Redesigning a minibinder for a DUF2812 domain-containing protein

The target is a DUF2812 domain-containing protein from Tissierellia, possibly just one domain of it: MGKRIRKILFGDLFNIEEYEEYFSEMSREGLHLQKIGRYFAYFEEGEPSYLNYRIDIVKKDEKEIKIRQYKRKGWSFVSEKDSFLIFSSPENSGFHKIL

The starting minibinder is: DDDDDEEVRSIIEQIRELKLELIKKGDKKKLKKFKKIVRKARKNYSSTVVDDDDDDEEDEEDRRVAYSIYTPVLRILIKILNDDDDQ

Computed backbone of the complex, before any changes:
Amino acid sequence: MGKRIRKILFGDLFNIEEYEEYFSEMSREGLHLQKIGRYFAYFEEGEPSYLNYRIDIVKKDEKEIKIRQYKRKGWSFVSEKDSFLIFSSPENSGFHKIL
Amino acid sequence: DDDDDEEVRSIIEQIRELKLELIKKGDKKKLKKFKKIVRKARKNYSSTVVDDDDDDEEDEEDRRVAYSIYTPVLRILIKILNDDDDQ
């Protein structure tokens, strides 16, 4: 039971870090990135959550390998577009060095 | 599929070139305005729940909507750049 909402993209207008932060902000508002199109990003409505996003540039032949590598490091695959792969992972909220 | 796609790509490239030019100048004030205008455009786009199951296929209608958003954004950004003309 989720709604789909789309937001305009500006291609590579933002650097990767700015897009990562933008998607993280959207997740805090309960809009979780579902896929990336040529002109729009598409979000699914859900529970607000603190997610980190990572965008990587990967050759076509290496996409599956990268997805597995990210998965081993705790990153879930979200979407791909062209050479870009997008991943998400829960923030380590409340993580502190106890010792 | 050719002319329309090329026009949208050209607008995006122009916007990108303006950003790169502002970075090159080191104009932090205009870069902040640039980012603010882009964020405003993303916020002002009305969200609509349409049909949420088909992958990919942003089509000609989606391109026309994007074009109608990109064009006024480009004009605003050009004004910002020309505001500091230093012949």

All structures here are computed, so every effect on binding is a prediction rather than a measurement.

Does the Asp5Glu/Ala66His mutant hold onto the target as well as the starting design? No, it is predicted to hold on far less well. Binder Ala66 rests against target Tyr39 and Phe40, while Asp5 only grazes the surface. A histidine may be too bulky beside those rings, but the mutant cannot be placed reliably enough to tell. The starting design remains the parent, the best design so far and the basis for each new mutant.

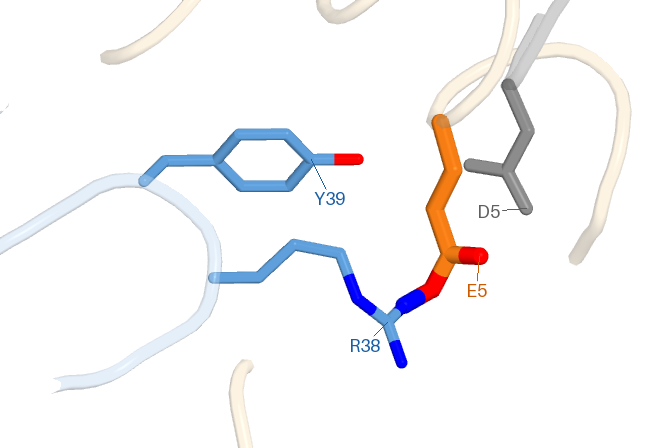
Asp5Glu near target Arg38 and Tyr39, with the old side chain gray, the new one orange and target residues blue. In every panel, a dashed line is a polar contact in that particular model; only those that persist from model to model count as bonds in the text.

Is Arg16His/Asp52Asn deleterious to binding? No, it is predicted to be neutral, and the parent stays. Binder position 16 trades a salt bridge with target Asp12 for packing against Phe14, and the new Asn52 reaches target Met1. These gains and losses may cancel.

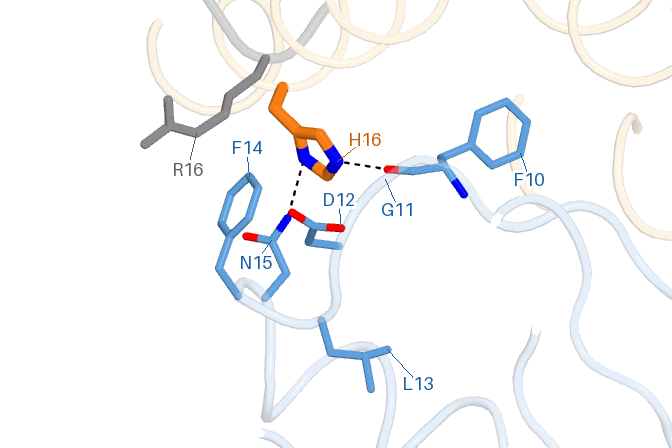
Arg16His beside target Asp12, Leu13 and Phe14.

Is the design a worse binder after Arg42Met/Tyr45Val/Ser47Val/Thr48Pro? No, it is predicted to bind better, and it becomes the parent. In the binder's second helix, Met42 keeps the arginine's contacts with target Phe10, Phe14 and Tyr22 and adds Ile8 and Tyr19. An uncharged, flexible chain plausibly suits this aromatic patch. In the following loop, Val47 forms a backbone-to-backbone hydrogen bond with target Arg6, while Val45 and Pro48 only skim the target. The replacements share the credit.

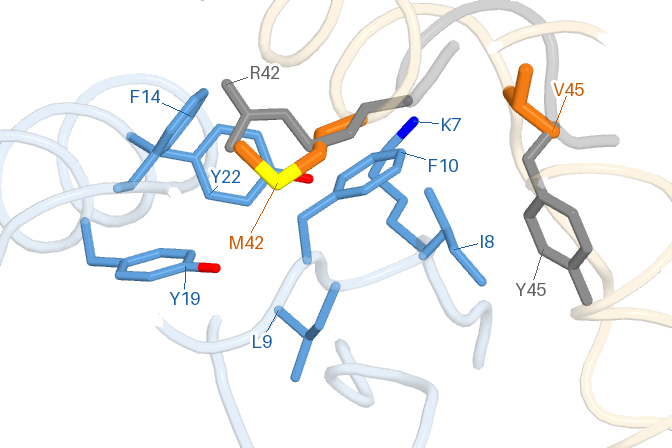
Arg42Met and Tyr45Val with target Lys7, Ile8, Phe10, Phe14, Tyr19 and Tyr22.

Would Ile15Glu/Ala41Gly/Met42Asn/Val47Phe disrupt binding? Yes, predicted binding is severely disrupted, and no dependable binding arrangement emerges. In the parent, Ile15 touches target Leu13, and Ala41 and Met42 lie against target Phe10. The mutant probably strips away useful nonpolar surface, and glycine may also loosen the second helix.

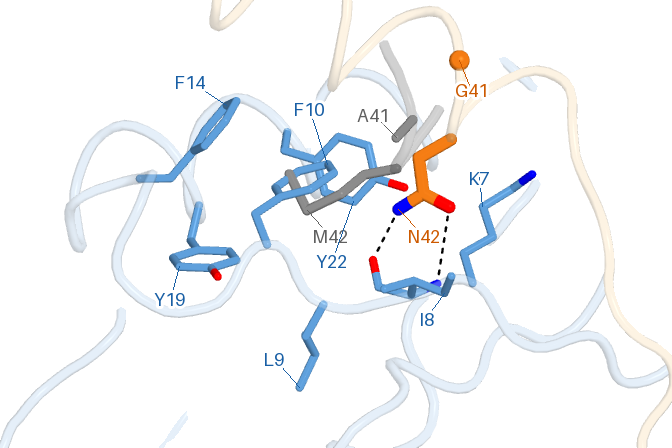
Met42Asn and Ala41Gly near target Phe10, Phe14 and Tyr22.

Does the Met42Gln/Tyr70Val mutant still hold on as well as the parent? Yes, about as well in the model, though it is not kept. Gln42 still meets target Phe10, Phe14 and Tyr22, suggesting that another long, uncharged chain can serve. In the third helix, Val70 loses the tyrosine's hydrogen bond to the backbone of target Leu9 but preserves its packing against Ile8 and Phe10.

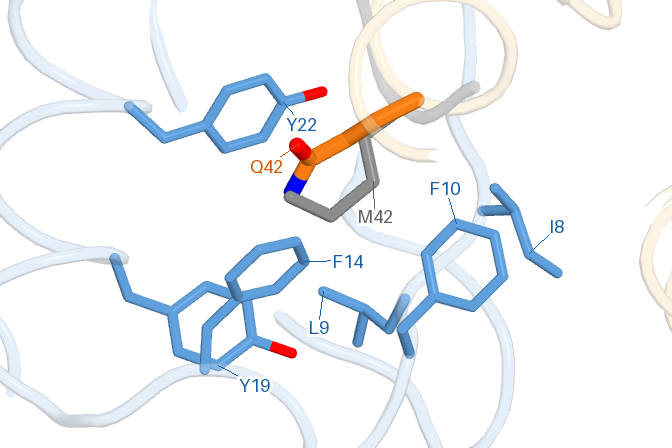
Met42Gln among target Phe10, Phe14, Tyr19 and Tyr22.

Is Arg39Lys/Ala41Val deleterious? No, it is predicted to be advantageous, and both second-helix replacements join the parent. Lys39 gives up the arginine's salt bridge to target Glu25 and most of its contact with Phe14 and Tyr22. Val41 offers target Phe10 a larger nonpolar surface than alanine does, and binder Met42 and Val45 gain backbone hydrogen bonds to target Lys7. A snugger fit may outweigh the losses.

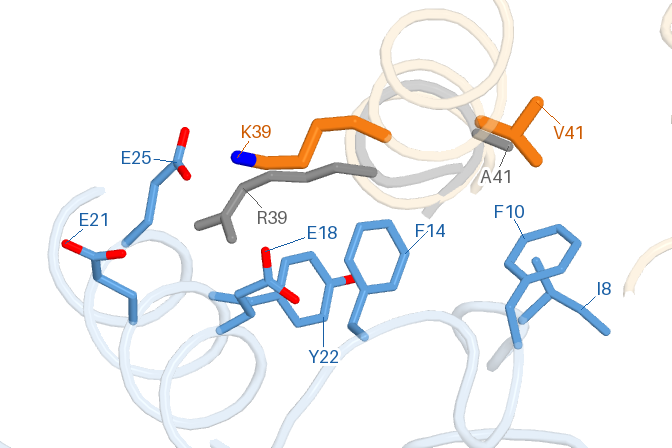
Arg39Lys and Ala41Val with target Phe10, Phe14, Tyr22 and Glu25.

Is the Lys43Met/Val47Lys/Asp55Tyr/Ile69Phe mutant a worse binder than the parent? Yes, it is predicted to bind far worse. Met43 exchanges a salt bridge with target Glu25 for packing against Tyr22 and Met26. Lys47 keeps the backbone bond to target Arg6 but loses the packing, and puts like charges close together. Tyr55 adds contacts with target Lys35 and Tyr42, and binder Phe69 with target Phe40, but these evidently do not compensate.

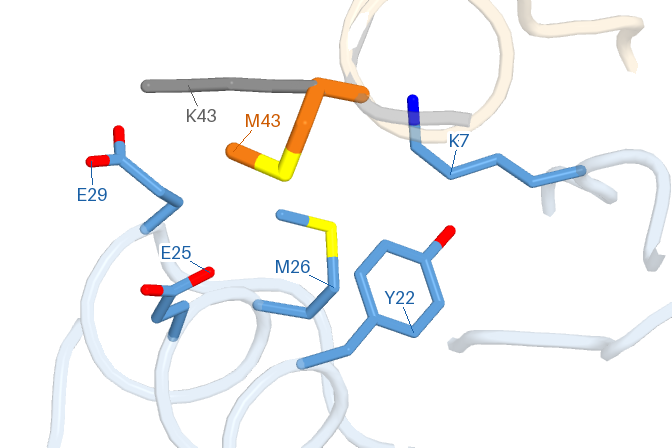
Lys43Met near target Tyr22, Glu25 and Met26.

Would Met42Lys/Glu58Asp disrupt binding? Yes, modeled binding weakens. Lys42 retains target Phe10 and Tyr22 but lets go of Phe14 and Tyr19, perhaps because a charge sits poorly among these rings. In the binder's loop, the shorter Asp58 also loses touch with target Arg38.

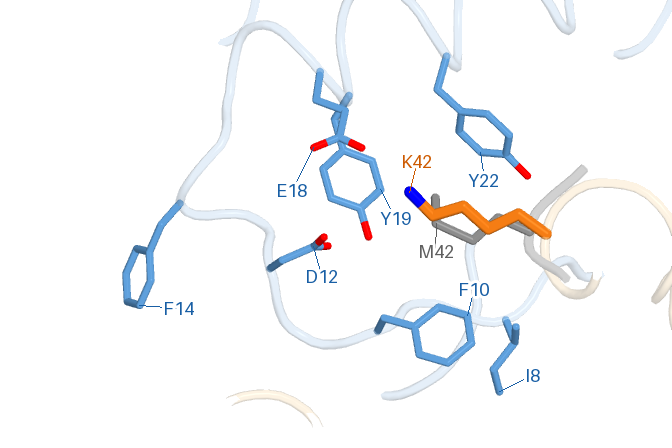
Met42Lys among target Phe10, Phe14, Tyr19 and Tyr22.

Does the Arg16Phe/Asp56Tyr mutant hold on as well as before? Yes, its predicted grip is about equal, so the parent stands. Phe16 loses the salt bridge to target Asp12 but still leans on Leu13. Binder position 56 swaps a salt bridge with target Lys35 for a backbone hydrogen bond. Neither charge pair seems essential.

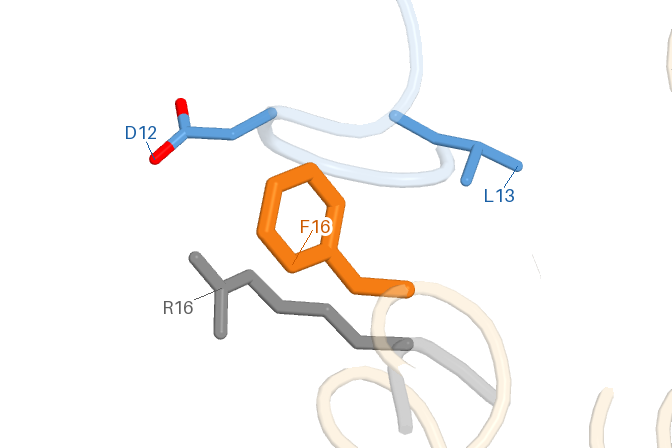
Arg16Phe beside target Asp12 and Leu13.

Is Asp4Glu/Met42Leu/Ser46Phe/Arg63Tyr deleterious? Yes, strongly so in the prediction. Leu42 loses target Tyr19 and Lys7, and binder Phe46 trades the serine's hydrogen bond to Lys7 for packing against target Ile5. Nearby, binder Val49 loses its backbone pairing with target Arg4. Tyr63 only brushes target Tyr39, and position 4 stays out of contact. A disturbed loop is a plausible cause, as is leucine's branched shape.

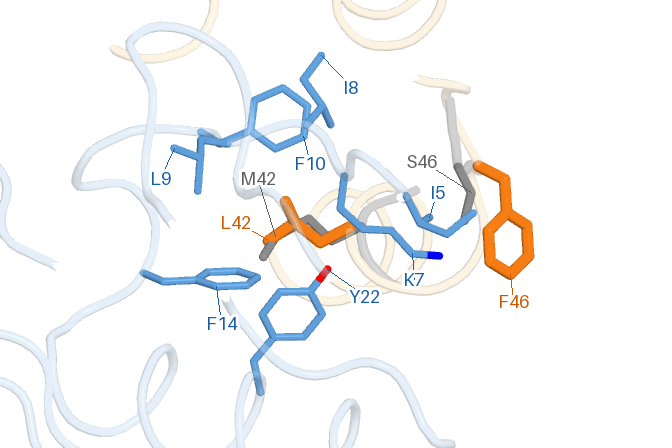
Met42Leu and Ser46Phe with target Ile5, Lys7, Phe10, Phe14 and Tyr22.

Is the design a worse binder after Asp1Gly/Asp5Trp/Val38Trp/Asp62Met? Yes, far worse by prediction. Trp38 adds target Leu13 to the valine's contacts with Phe10 and Phe14, but the binder shifts and its Val41 comes off Phe10. Met62 touches target Phe40 at the cost of a salt bridge to Arg6, while binder Gly1 and Trp5 make no lasting contact. Crowding at 38 or the lost charge at 62 could be responsible.

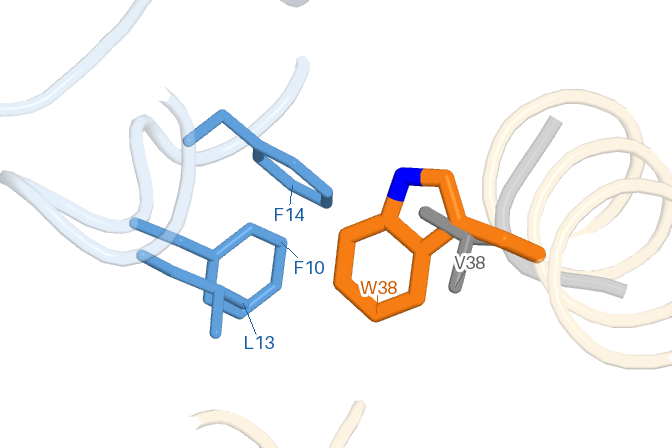
Val38Trp beside target Phe10, Leu13 and Phe14, with the old binder laid onto the new pose.

Would Asp62Phe/Arg63Asn disrupt binding? Yes, binding is expected to weaken. In the third helix, Phe62 packs against target Ile8, Tyr39 and Phe40 but cannot form the salt bridge with Arg6. Binder Asn63 loses the arginine's contact with target Tyr39. Once again, a mutant that exchanges the acid at 62 for nonpolar packing fares poorly, hinting that the charge matters.

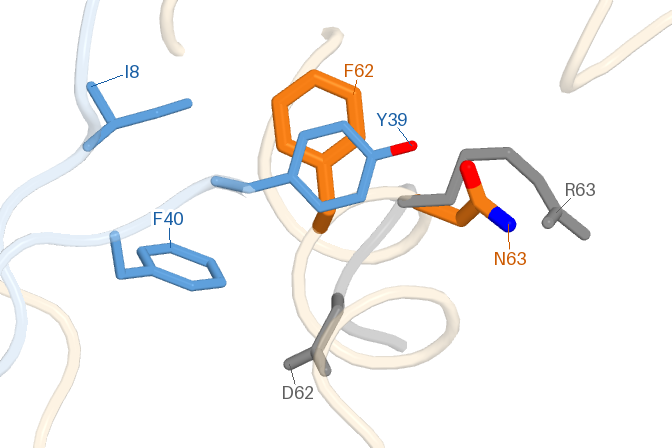
Asp62Phe and Arg63Asn near target Ile8, Tyr39 and Phe40, with the old binder overlaid on the new pose.

Does the Ile15Ala/Glu58Phe mutant still hold on as well? Yes, about as well in the model, and the parent is retained. Ala15 touches target Leu13, which the parent's isoleucine only grazes. Phe58 loses the glutamate's contact with target Arg38, which therefore looks dispensable.

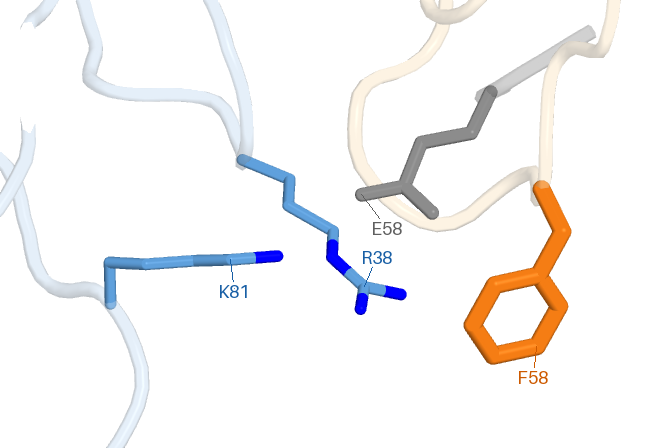
Glu58Phe with target Arg38 and Lys81.

Is Asp4Phe/Arg63Gln deleterious? No, it is computed to be neutral and is not carried forward. Position 4 remains clear of the target. Gln63 largely withdraws from target Tyr39, but binder Asp5, Arg9 and Tyr70 pick up contacts with that residue and may make up the difference.

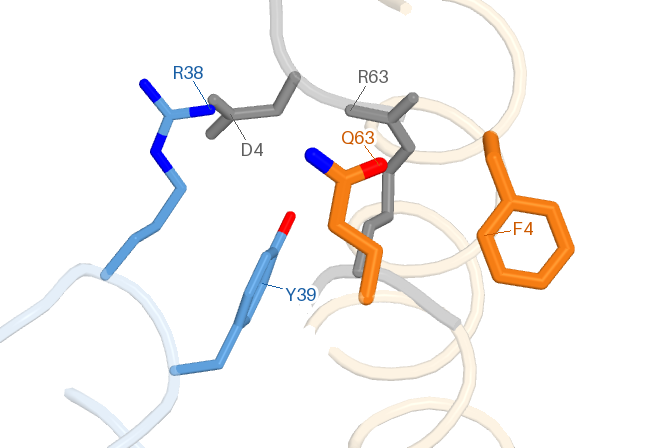
Arg63Gln and Asp4Phe with target Arg38 and Tyr39.

Is the Glu58Asp/Arg63Phe mutant a worse binder than the parent? No, it is predicted to bind about the same, so the parent stays. Asp58 loses target Arg38, and binder Phe63 scarcely reaches target Tyr39. Tolerance at these positions suggests that Met42Lys and Asp62Phe are the costly halves of the earlier pairs.

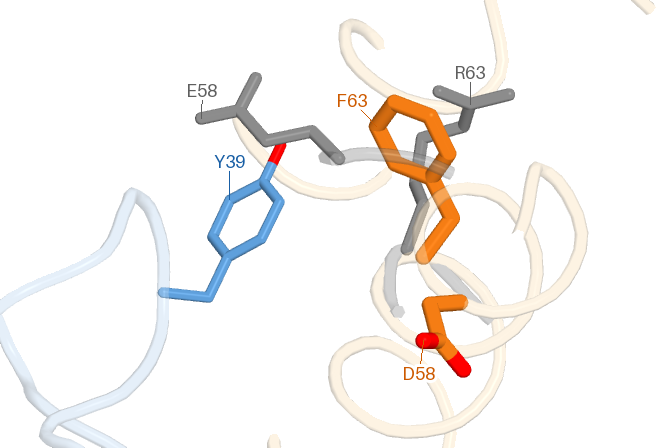
Glu58Asp and Arg63Phe with target Tyr39, the old binder superposed on the new pose.

Would Arg9Asp/Val38Leu disrupt binding? No, it enhances predicted binding, and this mutant becomes the parent. In the first helix, Arg9 has no lasting contact, whereas Asp9 forms a salt bridge with target Arg38 and a hydrogen bond with Tyr39. Binder Leu38 keeps target Phe10 and Phe14 and adds Leu13, matching tryptophan's reach with less bulk. Either the charge reversal or the fuller packing could explain the gain.

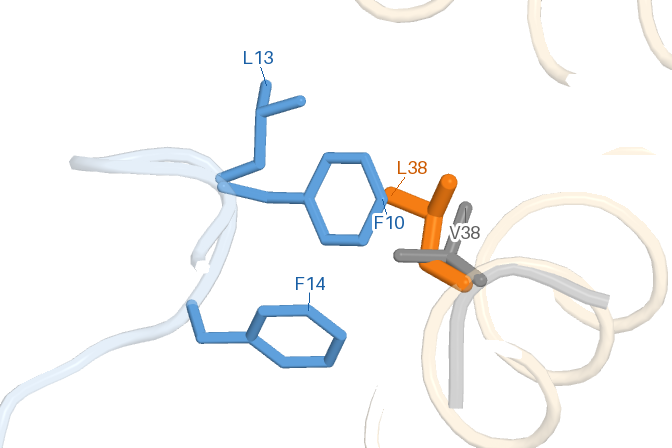
Val38Leu beside target Phe10, Leu13 and Phe14.

Does the Lys35Ala/Val45Tyr/Glu61Leu/Tyr70Ala mutant hold on as well as this parent? No, it is predicted to hold on less well. Ala35 and Leu61 forfeit salt bridges to target Glu18 and Arg6 respectively, while binder Tyr45 keeps the backbone bond to target Lys7. Ala70 loses target Ile8, Leu9, Phe10 and Tyr39. Unlike valine, alanine seems too small to reach them, though the missing salt bridges may matter too.

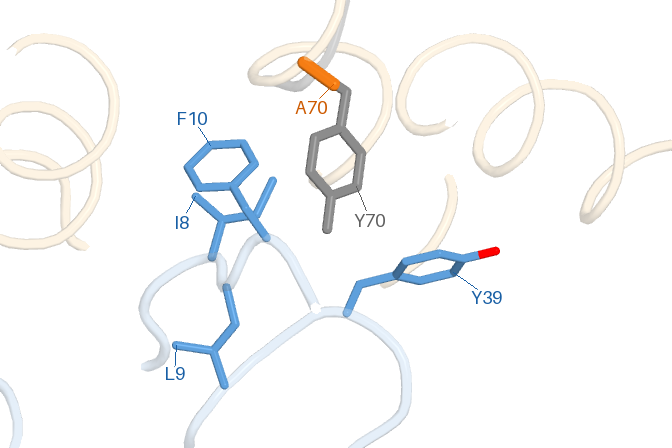
Tyr70Ala near target Ile8, Leu9, Phe10 and Tyr39.

The best design carries Arg9Asp/Val38Leu/Arg39Lys/Ala41Val/Arg42Met/Tyr45Val/Ser47Val/Thr48Pro. Its interface is modeled with confidence, and it is predicted to bind far better than the starting design.

Its sequence is: DDDDDEEVDSIIEQIRELKLELIKKGDKKKLKKFKKILKKVMKNVSVPVVDDDDDDEEDEEDRRVAYSIYTPVLRILIKILNDDDDQ

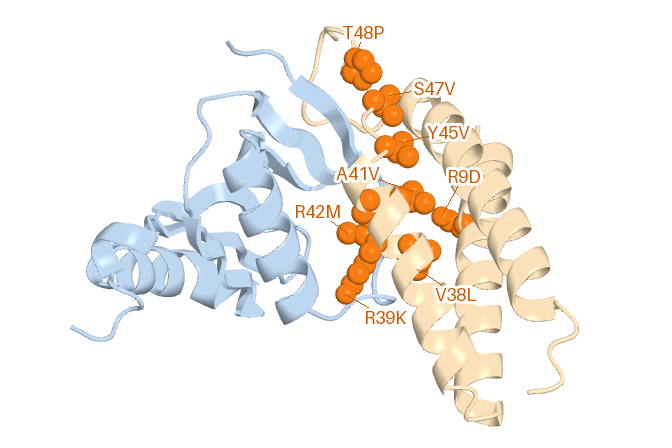
The final complex, with the target pale blue, the binder pale orange and side chains that differ from the start as orange spheres.

What does this target want? Because the replacements come in groups, each preference is an inference. The predictions favor medium-sized nonpolar side chains over target Phe10, Leu13, Phe14 and Tyr22, supplied by binder Leu38, Val41 and Met42, with glutamine apparently tolerated at 42. They also favor enough bulk at binder position 70, tyrosine or valine, to reach target Ile8 and Phe10.

Around that core, they favor a loop, including binder Ser46, Val47 and Val49, that hydrogen bonds along the target strand from Arg4 to Lys7. They favor complementary charges as well: binder Asp9 facing target Arg38, binder Glu61 and Asp62 facing target Arg6, and binder Lys35 and Lys43 facing target Glu18 and Glu25. Binder positions 16, 58 and 63 look forgiving. The modeled results argue against a positive charge at 42, a large ring at 38 or 46, extra bulk at 66, alanine at 70, and giving up the acid at 62 for more packing.